Design review of a minibinder against a fish PDZ domain-containing protein

A glutamine near the start of a helix is the landmark of this site, lying where the binder's two contacting helices meet. The target is a PDZ domain-containing protein from ray-finned fish (Actinopterygii), possibly just one domain of it, and the binder is an 82-residue minibinder. All structures and binding outcomes here are computed predictions, not measurements.

Target sequence: SVAEDWIIARLQGGAPWGFTLQGGLEHGESLIISKVEEGGKADSLEQPLRVGDEIVIINDIELTGYRQEAIALIKGSYKTLQLTVRRYALAPFSKHEGLQAHSNINHKK

Starting binder sequence: QLKKLTAEEEEMLEIINEGSGADSEEEKLEKRIFLRYFFLNAAMEGLSEEQKKEMRKAKDLRKMYESFKELMREIRAELRRQ

This is the structural model for those sequences.
């Protein structure tokens, strides 16, 4: 009962974009958003990016999964940056929802 | 391997490879990223096909690739600090 959503985030106005990456194929890991700056561009979207979103497409370019590739393509963006991310939706009843729903984000560095 | 290169991309690779020996896996990755970076930048700058063709001339292309390699060194250095 886990479904994945594909979210397109269209950021405007140039860097800074307001998110941080972690992981990538350099380390045998998925490339994910590890931080979303409170009040930044990524946070201010109608559908904000979230920690844990996996980045799969940048500006219509499907990534190989390497973090260095993603960073290079983001630096190659000027006024706009479009990300397509994969997000797993929680099941309708999640046993973990109450445990972490309101406290877990405060530990981000 | 996973994705077929266009004729333009193959031509660009021939130019930046210029008699070099076999590439390491890291070098292959870097060159593939360069191709994507080049066309992304051209699109973001609104360059015409003629302008893109001019920038693909061997001297200019190799110069851009050298600058791109410097960018990649900076990115990789930043990643190692994490």

The glutamine is target Gln68. It belongs to a helix running from Arg67 to Ser77, preceded by a loop that includes Asn59 through Tyr66. From the binder's second helix, Leu29, Ile33, Arg36, Tyr37 and Leu40 lie across both loop and helix. From its fourth, Met72, Ile75 and Leu79 gather around target Gln68, and the terminal Gln82 hydrogen bonds to target Arg67. Each mutant is built on and compared with the current lead, the best design up to that point, beginning with this one.

1. The R76Y mutant has a much lower predicted affinity than the current lead. Binder Arg76, on the fourth helix, only grazes target Gln68, yet with tyrosine there the complex cannot be placed reliably. So light a contact does not explain the loss. A rigid ring may be harder to accommodate than a flexible chain, and the substitution is dropped.

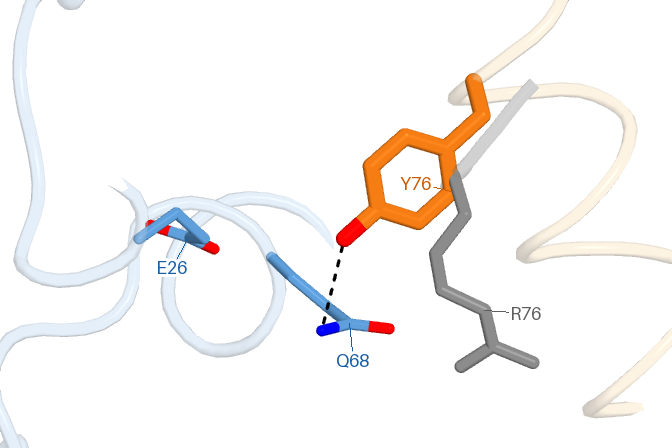
R76Y beside target Glu26 and Gln68, with the old side chain gray, the new one orange and target residues blue, as in all the close-ups. Each close-up shows one of several predicted models, with close polar atoms joined by dashes; the discussion ignores those that don't recur across predictions.

2. With Y37R, modelled binding to the target is diminished. Binder Tyr37, on the second helix, rests against target Ala72 and Gly76, whose lack of bulk leaves a flat stretch of helix suited to a ring. Arginine still touches Ala72 and hydrogen bonds to its backbone, but it gives up Gly76, and binder Leu40 loses target Leu73. The new bond apparently does not repay the lost coverage, so tyrosine stays.

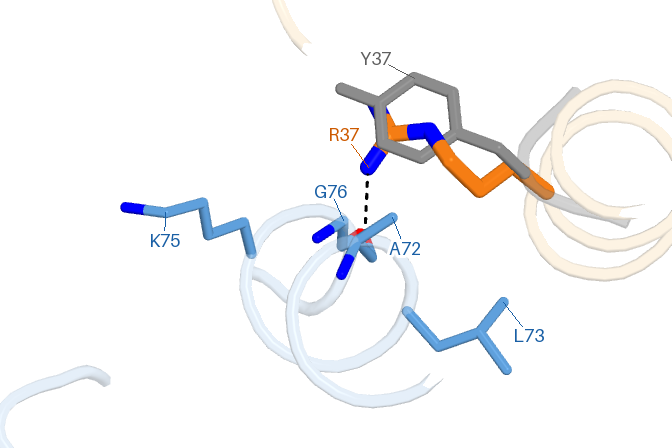
Y37R with target Ala72, Leu73, Lys75 and Gly76.

3. Predicted binding by the I33R mutant trails far behind that of the current lead. Binder Ile33, on the second helix, sits against target Gln68 and Glu69. Arginine might seem a natural partner for the glutamate, but the mutant has no dependable bound arrangement. The position probably needs a compact nonpolar group against the carbon portions of those side chains, and it keeps its isoleucine.

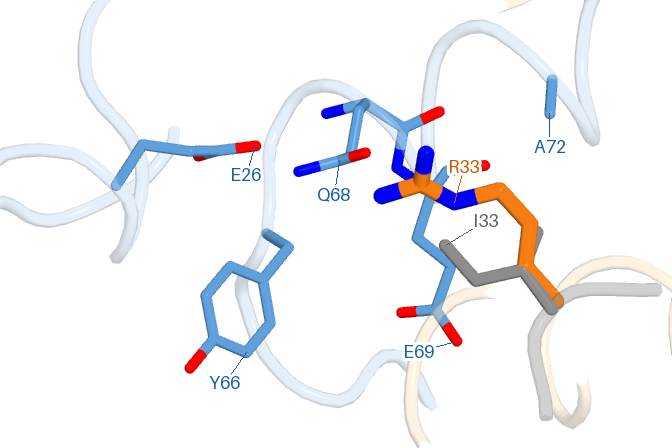
I33R, laid onto the earlier design's pose, with target Glu26, Tyr66, Gln68, Glu69 and Ala72.

4. Benchmarked against the current lead, M72Y ranks far lower for predicted binding. Binder Met72 leans from the fourth helix onto target Gln68, and with tyrosine the docking becomes uncertain. Methionine is both nonpolar and pliable, a combination that a stiff, hydroxyl-tipped ring may be unable to replace. The substitution is set aside.

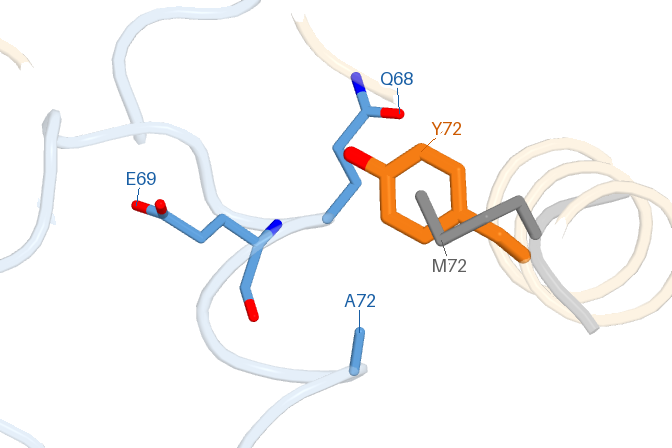
M72Y, laid onto the earlier design's pose, with target Gln68, Glu69 and Ala72.

5. M72Q is predicted to weaken binding sharply. Glutamine has roughly the length and flexibility of methionine, yet the contact with target Gln68 again gives way to an unreliable complex. Bulk alone therefore cannot account for both results at binder position 72. The likelier reading is that it needs a slim side chain that is also nonpolar, and Met72 remains.

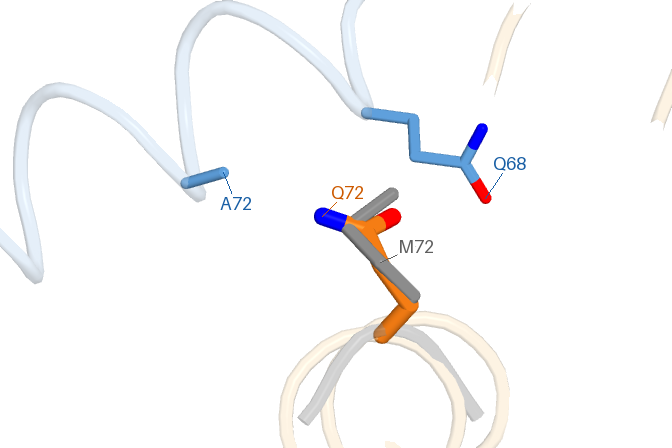
M72Q with target Gln68 and Ala72.

6. For I33D, computed affinity is far below that of the current lead. Aspartate removes the nonpolar surface that binder Ile33 offers target Gln68 and Glu69, and puts a negative charge near the glutamate. No trustworthy complex emerges. Since arginine fares as poorly, the lost hydrophobic fit is a better common explanation than the sign of the charge, and Ile33 is retained.

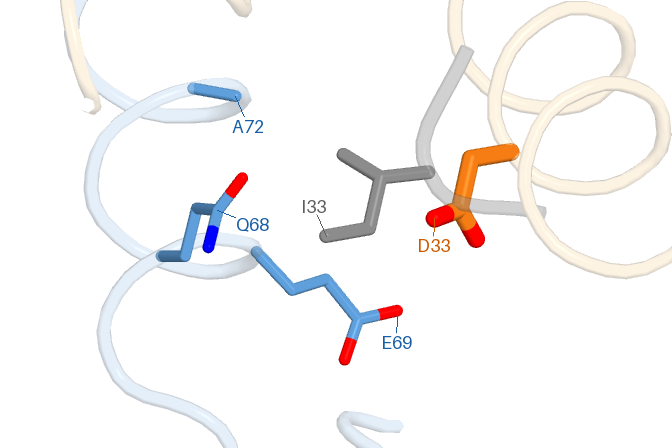
I33D with target Gln68, Glu69 and Ala72.

7. In the F39R mutant, predicted target binding is enhanced. Binder Phe39, on the second helix, has no consistent contact with the target, whereas arginine reaches Ile61 in the target loop. Binder Arg36 also settles against target Glu69, already its salt-bridge partner. Arginine can lay its long carbon chain on isoleucine while keeping its charge in water, and that charge may suit a loop bearing Asp60 and Glu62, although it forms no salt bridge. This mutant becomes the current lead.

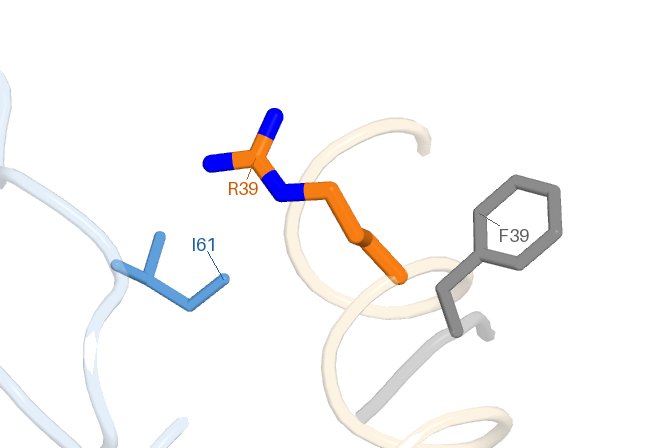
F39R with target Ile61.

8. Modelled binding by the Y37L mutant falls well short of the current lead's. In this lead, binder Tyr37 only brushes target Ala72, Leu73 and Gly76, and leucine does the same. The one contact lost is between binder Leu40 and target Gly76, which hardly explains so large a drop. As both replacements for Tyr37 also disturb Leu40, the ring may help seat this part of the helix, and it is kept.

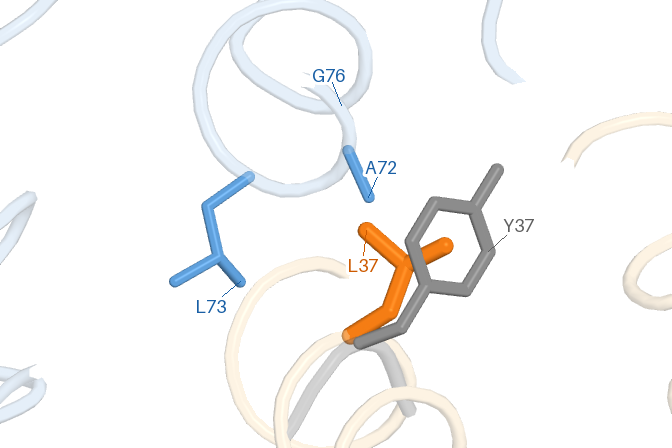
Y37L, with the old binder laid onto the new pose, beside target Ala72, Leu73 and Gly76.

9. Set against the current lead, L29E ranks much lower for computed binding. Binder Leu29, on the second helix, lies against target Tyr66, a typical pairing of an aliphatic side chain with an aromatic ring. With glutamate, the binder's position on the target is no longer well defined. Covering the ring with a carboxylate probably costs both hydrophobic contact and hydration, so leucine stays.

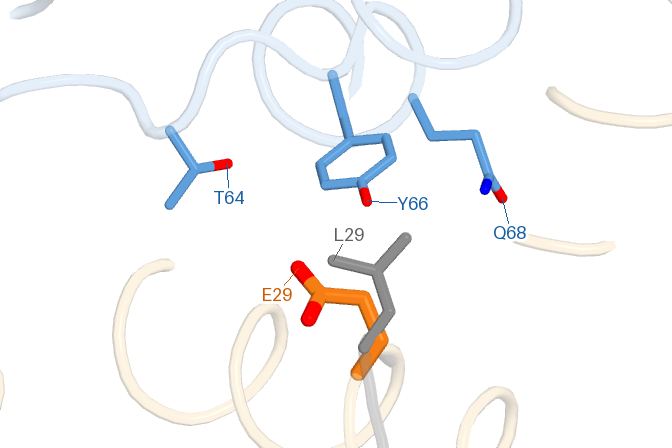
L29E with target Thr64, Tyr66 and Gln68.

10. A43K is predicted to strengthen binding. Binder Ala43, farther along the second helix, is too short to touch the target consistently. Lysine spans the gap, lying against target Asp60 and forming a salt bridge with it. The gain plausibly comes from pairing an unused loop charge at no cost to existing contacts. The current lead now carries F39R and A43K.

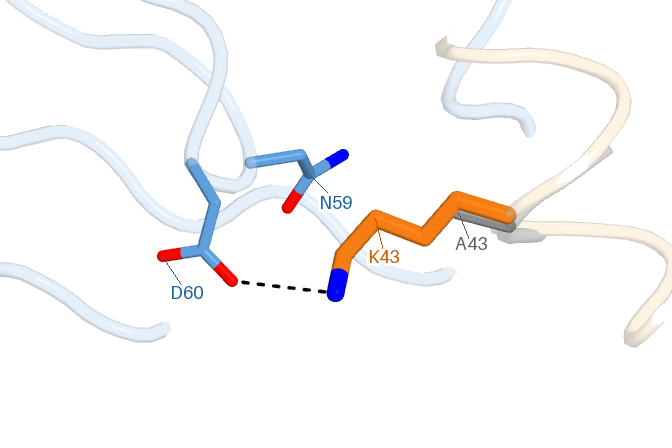
A43K with target Asn59 and Asp60.

11. The R39L mutant shows far lower predicted affinity than the current lead. Leucine at binder position 39 fails to hold the contact that arginine makes with target Ile61, and binder Leu40 loses target Gly76. Binder Leu2 picks up target Thr64 and binder Arg76 hydrogen bonds to target Gln68, evidently without compensating. Neither phenylalanine nor leucine engages Ile61, which suggests that reach, charge or both matter more here than hydrophobicity. Arg39 is retained.

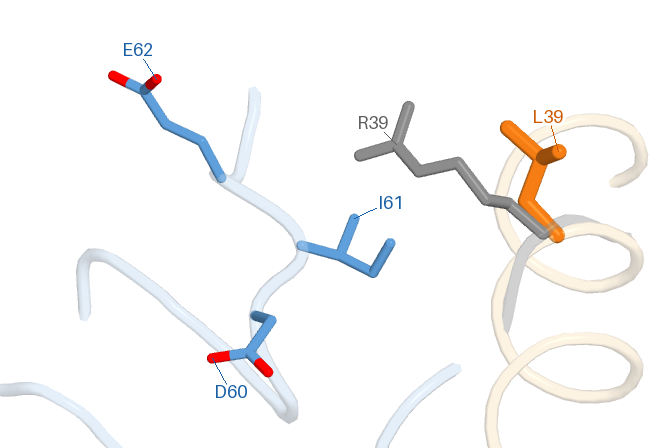
R39L with target Asp60, Ile61 and Glu62.

12. With L40S, modelled target binding is roughly preserved. In the current lead, binder Leu40 extends from the second helix to target Asn59, Ile61, Leu73 and Gly76, where loop and helix meet. Serine trades all this for a hydrogen bond to Asn59, while binder Leu79 loses target Ile71. The bond may offset the lost packing, or the leucine may contribute less than its many neighbors imply. With no clear gain, the substitution is not adopted.

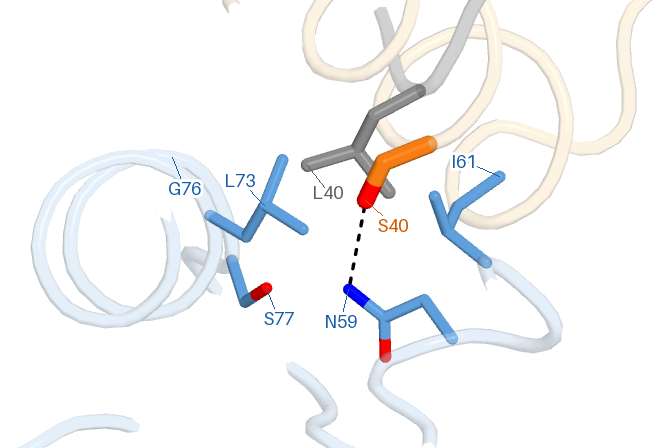
L40S with target Asn59, Ile61, Leu73, Gly76 and Ser77.

13. Predicted binding by the R36K mutant surpasses that of the current lead. Binder Arg36, in the middle of the second helix's contact face, lies against target Ile61 and Glu69, hydrogen bonds to the Glu62 backbone and forms a salt bridge with Glu69. Lysine gives up the packing against Glu69 but keeps the rest and adds a hydrogen bond to target Thr64. Its compact ammonium group may fit this cluster of oxygens better than a broad guanidinium. Elsewhere, binder Gln82 regains its bond to target Arg67, while binder Tyr37 and Leu40 lose target Ala72 and Ile61, respectively. R36K joins F39R and A43K in the current lead.

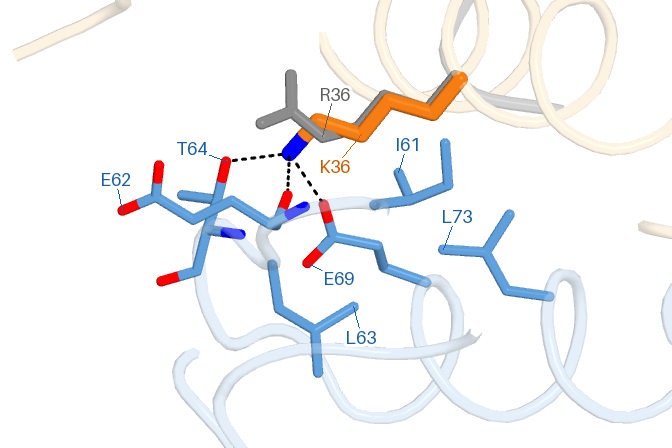
R36K with target Ile61, Glu62, Leu63, Thr64, Glu69 and Leu73.

14. Compared with the current lead, L79M ranks about equally for predicted binding. Binder Leu79, near the end of the fourth helix, covers target Arg67, Gln68 and Ile71. Methionine covers the same residues, and binder Leu40 recovers target Ile61. This patch seems to accept a medium-sized nonpolar side chain whether branched or not, and the lead keeps leucine.

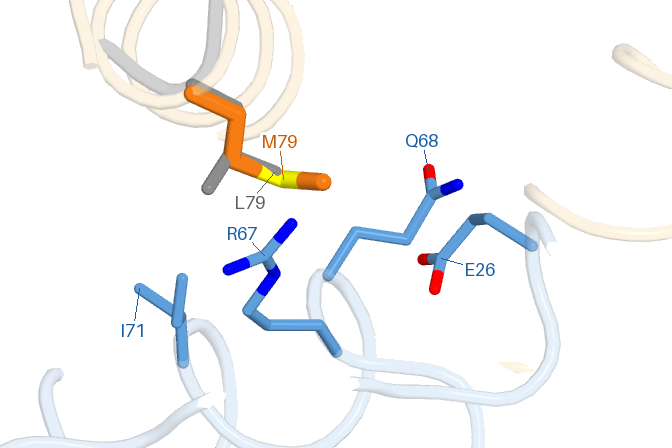
L79M with target Glu26, Arg67, Gln68 and Ile71.

15. I75Y is predicted to weaken binding greatly. Binder Ile75, on the fourth helix, nestles among target Gln68, Ile71, Ala72 and Lys75. Tyrosine keeps only Ile71. Binder Leu79 also loses target Gln68 and Ile71, and a salt bridge from binder Lys3 to target Glu62 disappears. New contacts from binder Lys36, Leu40 and Leu71, to target Glu69, Ile61 and Lys75 respectively, do not make up the difference. The ring is probably too large to let the helices sit closely, and it is not carried forward.

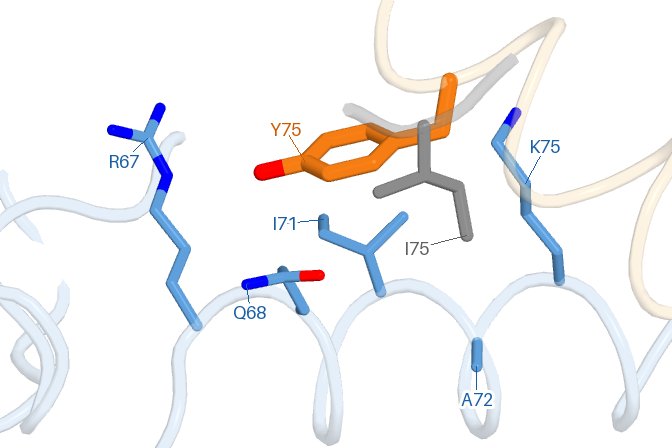
I75Y with target Arg67, Gln68, Ile71, Ala72 and Lys75.

16. For L40F, computed affinity is much lower than the current lead's. Phenylalanine at binder position 40 keeps target Asn59 and Gly76 and adds Ile61 and Ser77, but loses Leu73, while binder Gln82 loses its bond to target Arg67. Serine also forgoes Leu73 with no predicted penalty, so that loss is unlikely to be the cause. More plausibly, the ring overfills the junction of loop and helix and shifts the binder. Leu40 stays.

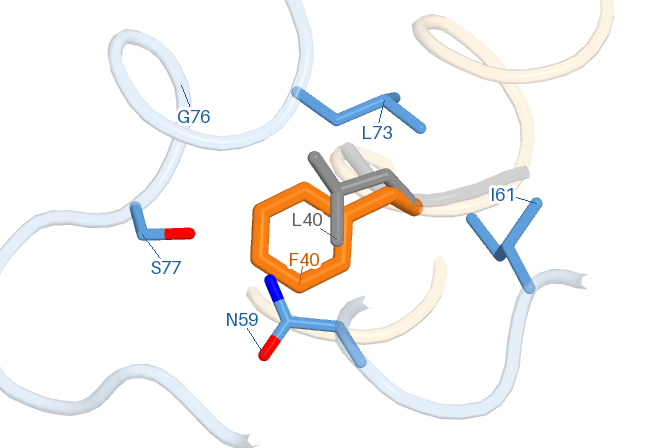
L40F with target Asn59, Ile61, Leu73, Gly76 and Ser77.

17. In the R76M mutant, predicted target binding is essentially maintained. Methionine turns binder Arg76's glancing touch on target Gln68 into a steady contact, and binder Leu40 gains target Ile61. The positive charge thus appears dispensable. Together with the tyrosine result on the starting design, this suggests that a slender, flexible shape is what counts. The current lead is unchanged.

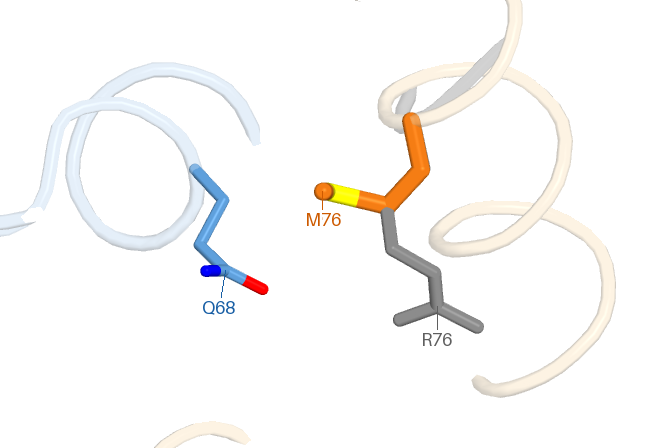
R76M with target Gln68.

18. Modelled binding by the I75V mutant resembles that of the current lead. Valine, one carbon shorter than binder Ile75, keeps target Gln68, Ile71 and Lys75 but no longer reaches Ala72. Binder Leu40 gains target Ile61, and binder Leu71 gains target Lys75. The position appears to tolerate slight trimming far better than an aromatic ring, but with nothing gained, isoleucine remains.

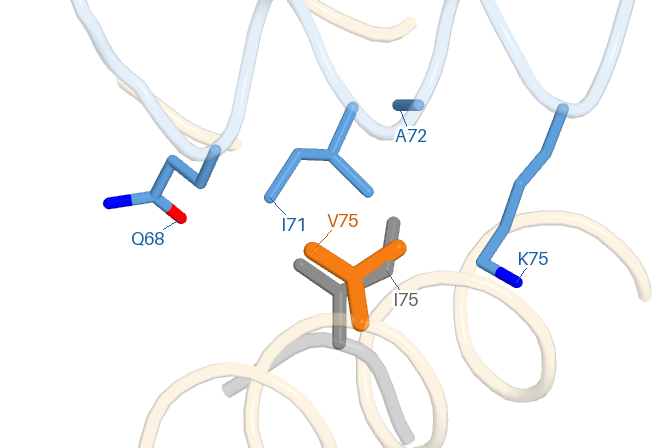
I75V with target Gln68, Ile71, Ala72 and Lys75.

The best design overall is the lead from mutant 13, carrying R36K, F39R and A43K. It is predicted to bind far better than the starting design, and its interface is modelled with confidence.

Final binder sequence: QLKKLTAEEEEMLEIINEGSGADSEEEKLEKRIFLKYFRLNAKMEGLSEEQKKEMRKAKDLRKMYESFKELMREIRAELRRQ

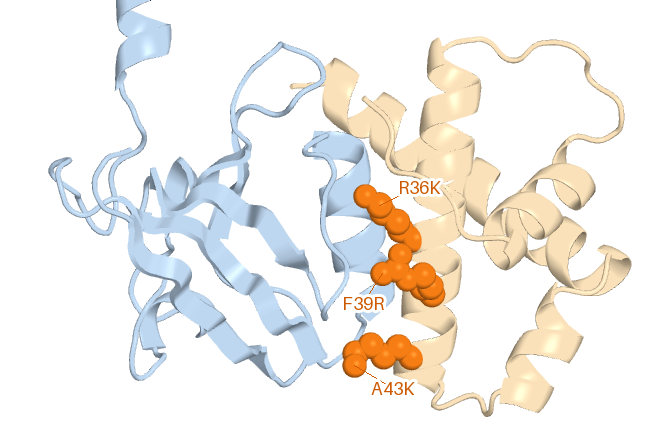
The whole final complex, with the target pale blue, the binder pale orange and the side chains that differ from the start shown as orange spheres.

Along the target's acidic loop, the predictions favor long, positively charged side chains on successive turns of the binder's second helix. Binder Lys36 ties together target Glu69, Thr64 and the Glu62 backbone, Arg39 lies on target Ile61, and Lys43 pairs with target Asp60 while touching Asn59. At the margins, binder Lys3, Met44 and Gln82 meet target Glu62, Ser77 and Arg67, though their contributions are untested.

Around target Tyr66 and Gln68, the predictions favor nonpolar side chains of modest size: leucine at binder position 29, isoleucine at 33, methionine at 72, isoleucine or valine at 75, and leucine or methionine at 79. Tyrosine is preferred at 37, despite its light contact. Position 40 accepts leucine or serine, and 76 accepts arginine or methionine. The predictions argue against charged or polar replacements at 29, 33 and 72, aromatic rings at 40, 72, 75 and 76, arginine or leucine at 37, and a hydrophobic residue in place of Arg39.